# Fitting a nanobody to bacterial thioredoxin

The nanobody covered a surface beside thioredoxin's active-site cysteines, where loops and short helical stretches presented an exposed tryptophan, a hydrophobic patch and several acidic side chains. All structures and changes in binding described here were computed, not measured.

Target sequence: MAKIELTKENFAQEVLQSDKPVLIDFWASWCGPCKMLSPVIDQLAEEAVDFKVASVDTEDQMDLAVSHNITSIPCLVVYKDGKEVNRSVGFIPKEKILELVNA

Starting nanobody: QVQLQESGGGLVQAGGSLRLSCAASGSNFRIKPAGWYRQAPGKQRELVAVIRSGRTKYADSVKGRFTISRDNAKNTVYLQMDSLRPEDTAVYYCNAWINRGDGTLYWGQGTQVTVSS

Predicted starting complex, target first:
Amino acid sequence: MAKIELTKENFAQEVLQSDKPVLIDFWASWCGPCKMLSPVIDQLAEEAVDFKVASVDTEDQMDLAVSHNITSIPCLVVYKDGKEVNRSVGFIPKEKILELVNA
Amino acid sequence: QVQLQESGGGLVQAGGSLRLSCAASGSNFRIKPAGWYRQAPGKQRELVAVIRSGRTKYADSVKGRFTISRDNAKNTVYLQMDSLRPEDTAVYYCNAWINRGDGTLYWGQGTQVTVSS
Repeated sequence: MAKIELTKENFAQEVLQSDKPVLIDFWASWCGPCKMLSPVIDQLAEEAVDFKVASVDTEDQMDLAVSHNITSIPCLVVYKDGKEVNRSVGFIPKEKILELVNA
Repeated sequence: QVQLQESGGGLVQAGGSLRLSCAASGSNFRIKPAGWYRQAPGKQRELVAVIRSGRTKYADSVKGRFTISRDNAKNTVYLQMDSLRPEDTAVYYCNAWINRGDGTLYWGQGTQVTVSS
């Protein structure tokens, strides 16, 4: 499954109306820990069957970060049934990300 | 500690101009994507302008009248507001991502802009 690039315009369709859980990575290219997390997120996007993997470039989509009260990046947010159910700030390894999605 | 401080607000007649400044206090950091938001009494906070990597975005209601700019040497973001209207009356807040290895979003305390008819 390809990683979904979220914008203010597609957020509702891709996240709020999703029939699967959605893992969202809020990131920026100048953020060192975000760059460490990026290959893990890409791997999850390729492997995922039961959930969607998406990202928000906070440099491009600052208003999405603001509306989610994202104050530190990287930040992982999990949506289920149109509602945020979990979040985690900072780098975490793949196993912890899967726990975040499945909790 | 990093703090953002807005200045340049005040009372101005319709058609006038103001220039808001948002200065980051602290040491040895660079402002990353930065924005101006505003909140009128009884209304939700709304985006006014964002500047990132030499690119800008504006709310439709301010396009052609407001200009966001940045001086990285001074860690300061500006909002030039021309052709002001009473509808522009609000508290204006700046925010910015501050790069200190990871990224943290900071908000200023706000500056009042009042546009009289």

At the start, the binder's CDR3 loop laid W97 against target W30, T58 and I70 through I73, and formed backbone hydrogen bonds with target G32, T71 and I73. Binder P33, V50 and N95 gathered around target M62, while framework residues Y37 and W107 met target V66. Each variant was made from the current lead, the best design up to that point, and all mutations were in the binder.

## N99->R + L105->V

Predicted affinity decreased with N99->R + L105->V. In the starting CDR3, N99 rested against target W30, and L105 met target T71 through both packing and a backbone hydrogen bond. The variant could not be placed reliably on the target, so neither new side chain could be singled out as the cause.

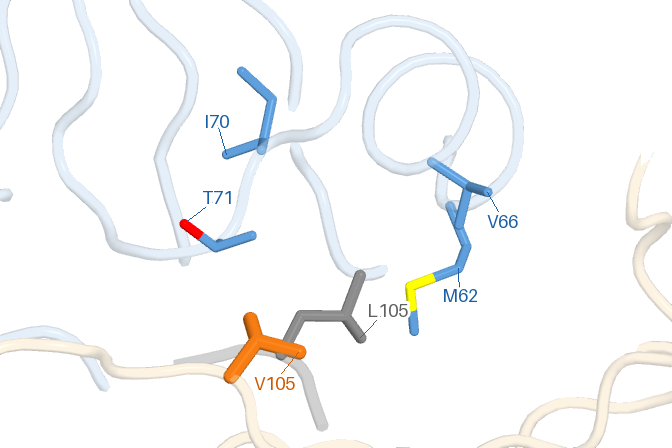
L105->V near target M62, V66, I70 and T71, with the old side chain in gray, the new one in orange and target residues in blue. Dashes in these pictures mark polar contacts in a single prediction; the description keeps to bonds found in a majority of the models.

## G35->D + L105->A

The variant G35->D + L105->A scored below the starting design. G35 in CDR1 had only grazed target M62, and no dependable binding geometry emerged after the change. A carboxylate may have been unwelcome beside methionine, while alanine at 105 offered less surface to target T71.

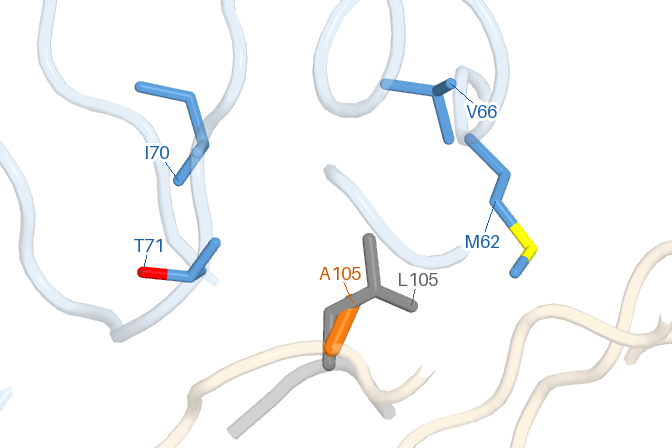
L105->A, with the variant laid onto the earlier design's pose, beside target M62, V66, I70 and T71.

## G35->E + R52->K

Combining G35->E + R52->K lowered predicted affinity. R52 in CDR2 had lain against target E59 and formed a salt bridge with target D60. Lysine kept the charge but lacked arginine's broad hydrogen-bonding group, and position 35 again received an acid. Either could have mattered, but the new contacts were uncertain.

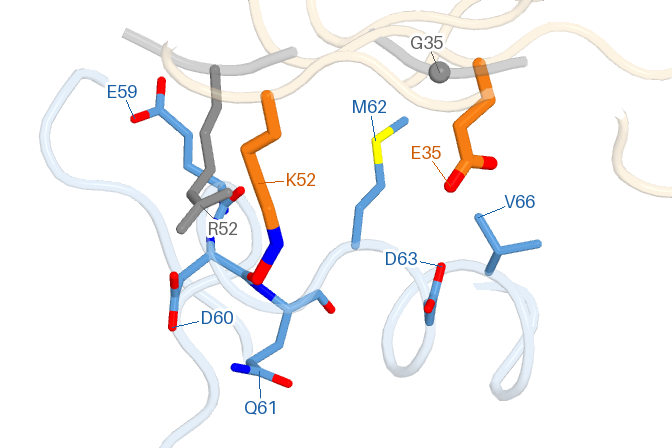
R52->K and G35->E with target E59 through D63 and V66.

## N95->D + W97->F

With N95->D + W97->F, the design scored below the current lead. Binder N95 had touched target M62, and W97 had spanned the patch between target W30 and I73. The variant's placement was unresolved. Plausibly, the smaller ring covered that patch less well, or the added charge suited methionine poorly.

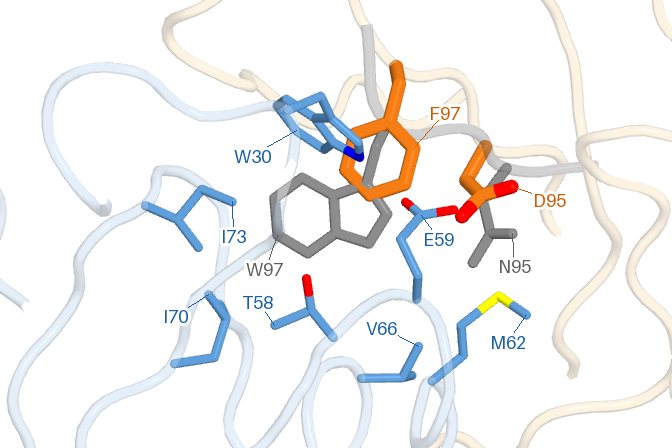
W97->F and N95->D among target W30, T58, M62, I70 and I73.

## D102->A + L105->I

Predicted affinity fell for D102->A + L105->I. These CDR3 positions had contacted target P33 and T71, respectively. Alanine removed a charge, and isoleucine moved a branch closer to the backbone, but without a trustworthy model of the complex the loss went unexplained.

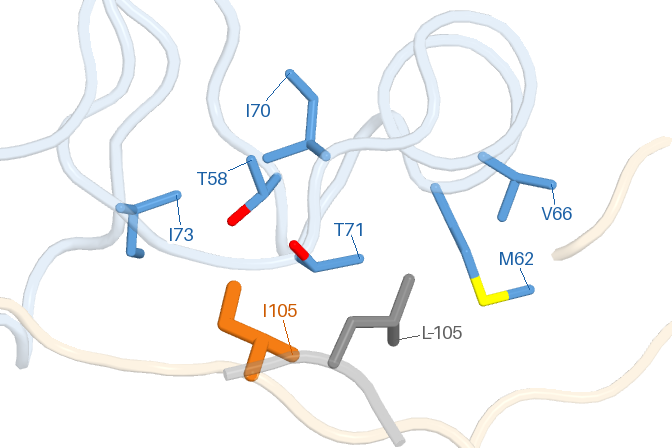
L105->I with target M62, V66, I70 and T71.

## A34->E + N99->L

The pair A34->E + N99->L scored below the starting design, which remained the current lead. A34 in CDR1 had made no persistent target contact, whereas N99 had leaned on target W30. No reliable arrangement was found for the variant. Losing the polar amide at 99 or disturbing CDR1 with a charge were both possible causes.

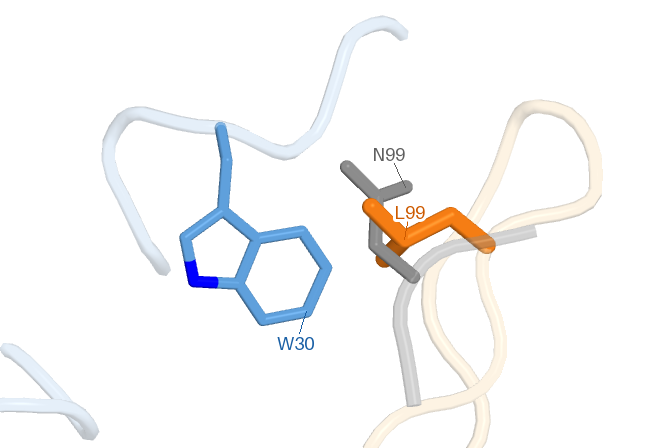
N99->L beside target W30.

## R30->I + K32->R

Predicted affinity increased with R30->I + K32->R, and this variant became the current lead. In CDR1, position 30 had no lasting target contact in either form, while R32 lay against target W30 as lysine had. Arginine's flat, charged group may have suited the indole ring better, although the unchanged contacts did not reveal which mutation helped.

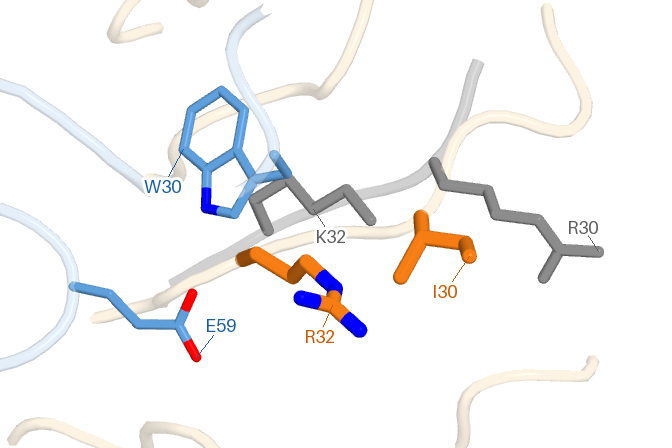
K32->R and R30->I with target W30 and E59.

## A96->T + D102->E

The variant A96->T + D102->E scored below the current lead. Binder T96 brushed target M62, where alanine had made no steady contact. D102 had rested on target P33, but the longer glutamate only skimmed target P33, I73 and G90. Trading a settled contact for glancing ones may have accounted for the decline.

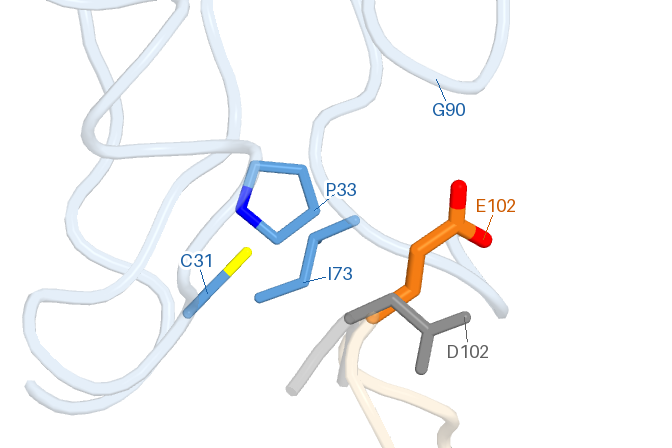
D102->E near target C31, P33, I73 and G90.

## A96->K + T104->V

A large decrease in predicted affinity followed A96->K + T104->V. Binder A96 had lacked a regular target partner, and T104 had only lightly touched target T71 and S72. Those sparse contacts did not explain the loss, and the variant had no clear pose. An altered CDR3 shape was one possibility.

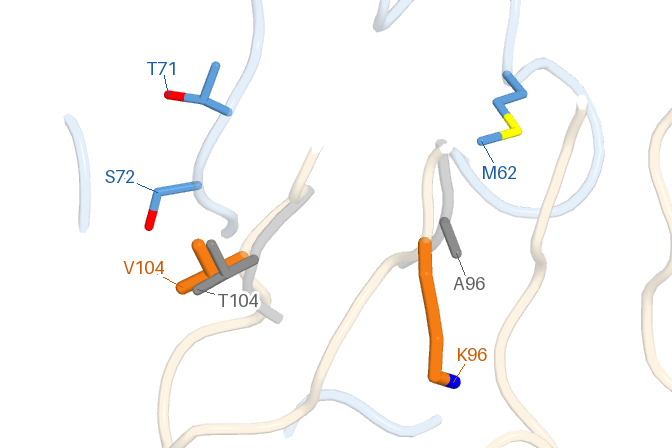
T104->V and A96->K with target M62, T71 and S72.

## W97->R + G101->D

The combination W97->R + G101->D scored far below the current lead. Binder W97 had nestled among target W30, T58, M62, I70 and I73, while G101 had bonded backbone to backbone with target G32. The new contacts could not be established, but arginine was probably a poor substitute for an aromatic ring on this largely nonpolar surface. The aspartate may also have contributed.

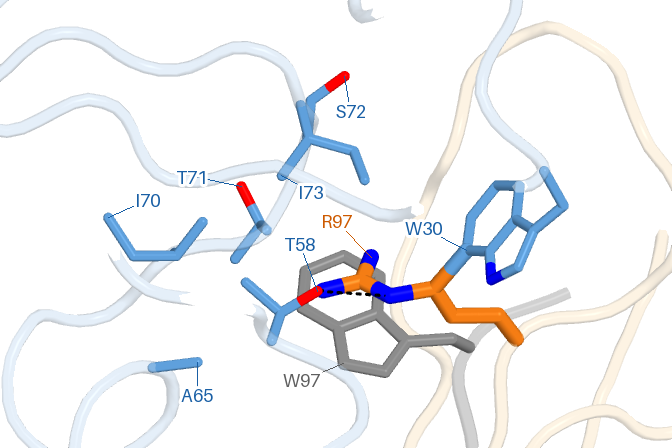
W97->R among target W30, T58, A65 and I70 through I73.

## P33->A + N99->Q

Predicted affinity rose sharply with P33->A + N99->Q, and both mutations were carried forward. Binder Q99 kept the contact with target W30 and added a hydrogen bond to its backbone, presumably because the extra methylene extended the amide's reach. In CDR1, A33 only grazed target E59 and M62, against which proline had packed.

Elsewhere, binder Y37 gained a hydrogen bond to target D63, and W97 gained one to the backbone of target T58. This suggested that the wider interface had settled into a better fit, though the two mutations' shares could not be separated.

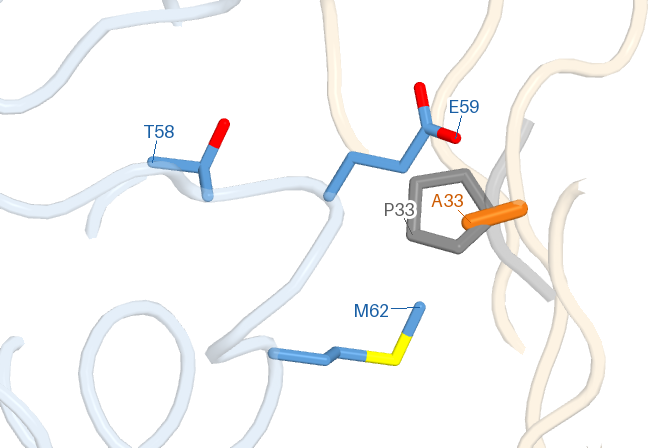
P33->A beside target T58, E59 and M62.

## I31->L + S53->D

The variant I31->L + S53->D scored above the current lead and replaced it. Binder position 31 made no steady target contact before or after. In CDR2, S53 had hydrogen-bonded to target E59, whereas D53 put a like charge beside it, and R52 lost its salt bridge to target D60.

Meanwhile, binder A33 gained packing and a backbone hydrogen bond with target E59, and Y37 came to rest on target M62. These indirect gains may have outweighed the local repulsion.

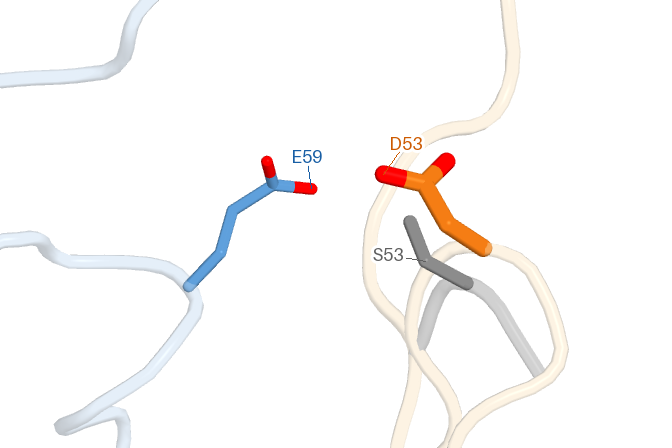
S53->D next to target E59.

## Q99->L + L105->F

Predicted affinity dropped steeply with Q99->L + L105->F. Binder L99 still touched target W30, but its side chain could not hydrogen-bond. F105 kept the links to target T71 and also reached target M62 and V66.

Although R52 regained its salt bridge with target D60, CDR3 lost the contacts of W97 with target M62, G101 with target G32, and D102 with target P33. The bulky ring may have displaced the loop just as the loss of the amide loosened it.

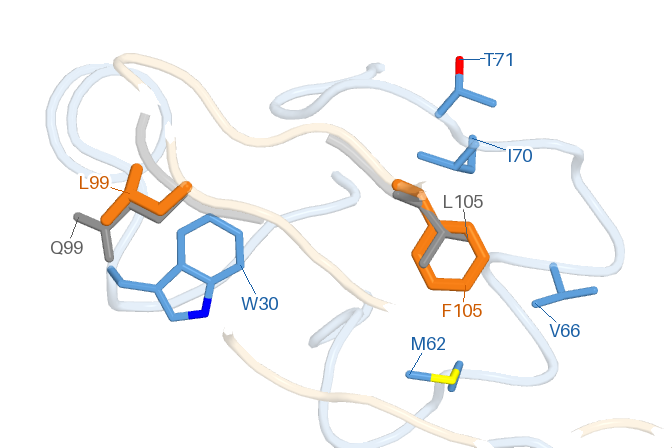
L105->F and Q99->L with target W30, M62, V66, I70 and T71.

## A33->P + D102->N

With A33->P + D102->N, the variant scored below the current lead. Binder N102 met target P33 as aspartate had. The restored proline, which has no backbone NH, still touched target E59 but lost the hydrogen bond to it.

Binder R52 exchanged its salt bridge with target D57 for one with D60, Y37 left target M62, and W97 lost its bond to target T58. The pattern pointed toward proline, without excluding an effect of asparagine.

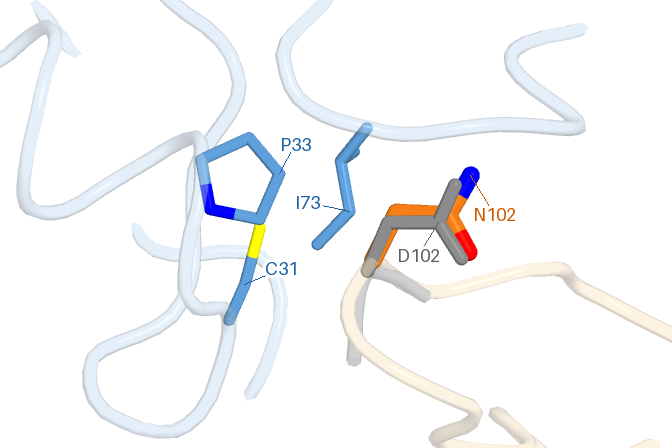
D102->N near target C31, P33 and I73.

## G101->R + D102->S

Predicted affinity was essentially unchanged by G101->R + D102->S, so the current lead was retained. Binder R101 preserved the backbone bond to target G32 and joined S102 against target P33. The close approach of binder D53 to target E59 also disappeared. This part of CDR3 appeared able to accept some new side chains while its backbone stayed engaged.

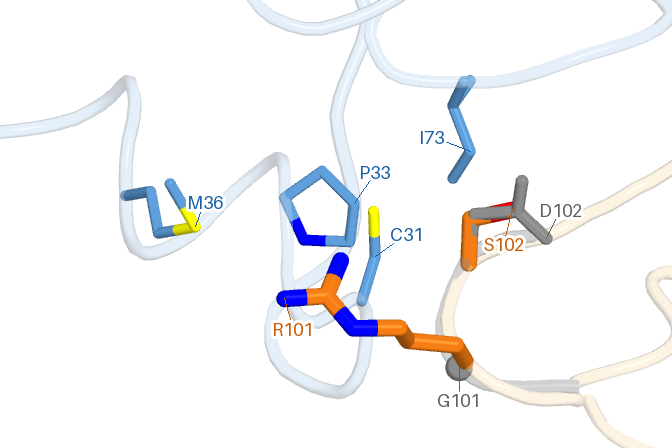
G101->R and D102->S with target C31, P33, M36 and I73.

## V50->I + G103->W

The pair V50->I + G103->W scored far below the current lead. V50 in CDR2 had pressed against target M62, and G103 had paired its backbone with that of target I73. The variant yielded no convincing complex. Both mutations added bulk at existing contacts, making crowding a reasonable explanation.

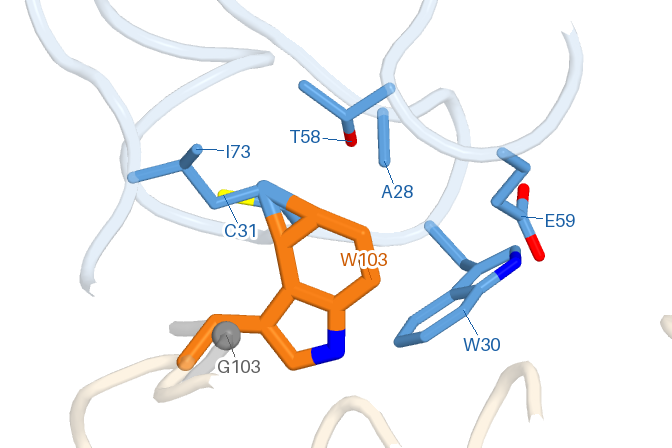
G103->W among target W30, C31, T58, E59 and I73.

## Q99->W + G103->M

Predicted affinity decreased greatly with Q99->W + G103->M. Binder W99 lay against target W30 and C31 but lacked glutamine's hydrogen bond. M103 kept the backbone bond to target I73 and packed against target C31, E59 and I73.

The salt bridge to target E59 passed from binder R52 to R32, and D53 no longer sat close to that acid. Binder W97 gained target I70 but lost target W30. The larger side chains seemed to have made their contacts at the expense of a better arrangement.

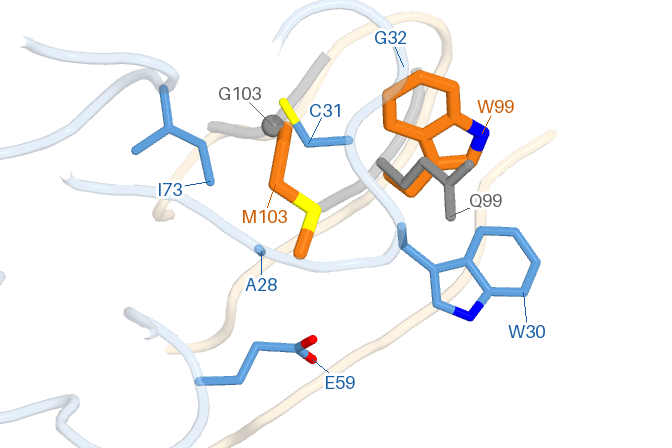
G103->M and Q99->W with target W30, C31, G32, E59 and I73.

## The final design and what the target favored

The best design carried R30->I + I31->L + K32->R + P33->A + S53->D + N99->Q, and its predicted affinity was far above that of the starting nanobody.

Final sequence: QVQLQESGGGLVQAGGSLRLSCAASGSNFILRAAGWYRQAPGKQRELVAVIRDGRTKYADSVKGRFTISRDNAKNTVYLQMDSLRPEDTAVYYCNAWIQRGDGTLYWGQGTQVTVSS

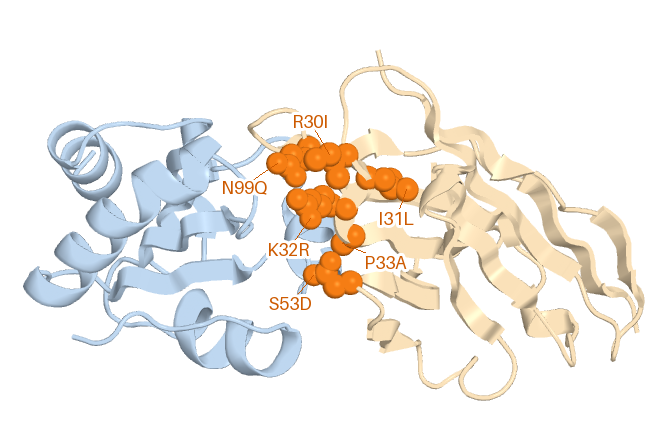
The whole final complex, with the target in pale blue, the binder in pale orange and side chains that differ from the start as orange spheres.

The predictions favored a binder with a large aromatic side chain, W97, on the patch formed by target W30, T58, M62 and I73. Target W30 was also met by arginine at binder position 32 and by glutamine at 99, whose amide reached its backbone. Binder G101, G103 and L105 supplied backbone bonds to target G32, I73 and T71, with glycine preferred at 103 and leucine at 105.

Around target M62 and V66, the favored side chains were uncharged: binder Y37, V50, N95 and W107. Along the acidic edge, binder R52 paired with target D57 and E59, Y37 bonded to target D63, and a small alanine at 33 left its backbone available to target E59.

Because mutations came in pairs, these preferences remained inferences. The predictions weighed against variants with acids at binder 35 or 95, replacements at 96, 97 or 105, hydrophobic residues at 99, proline at 33, or bulk at 103. They favored preserving the fit of CDR3 and adding well-placed hydrogen bonds over enlarging side chains to touch more of the target.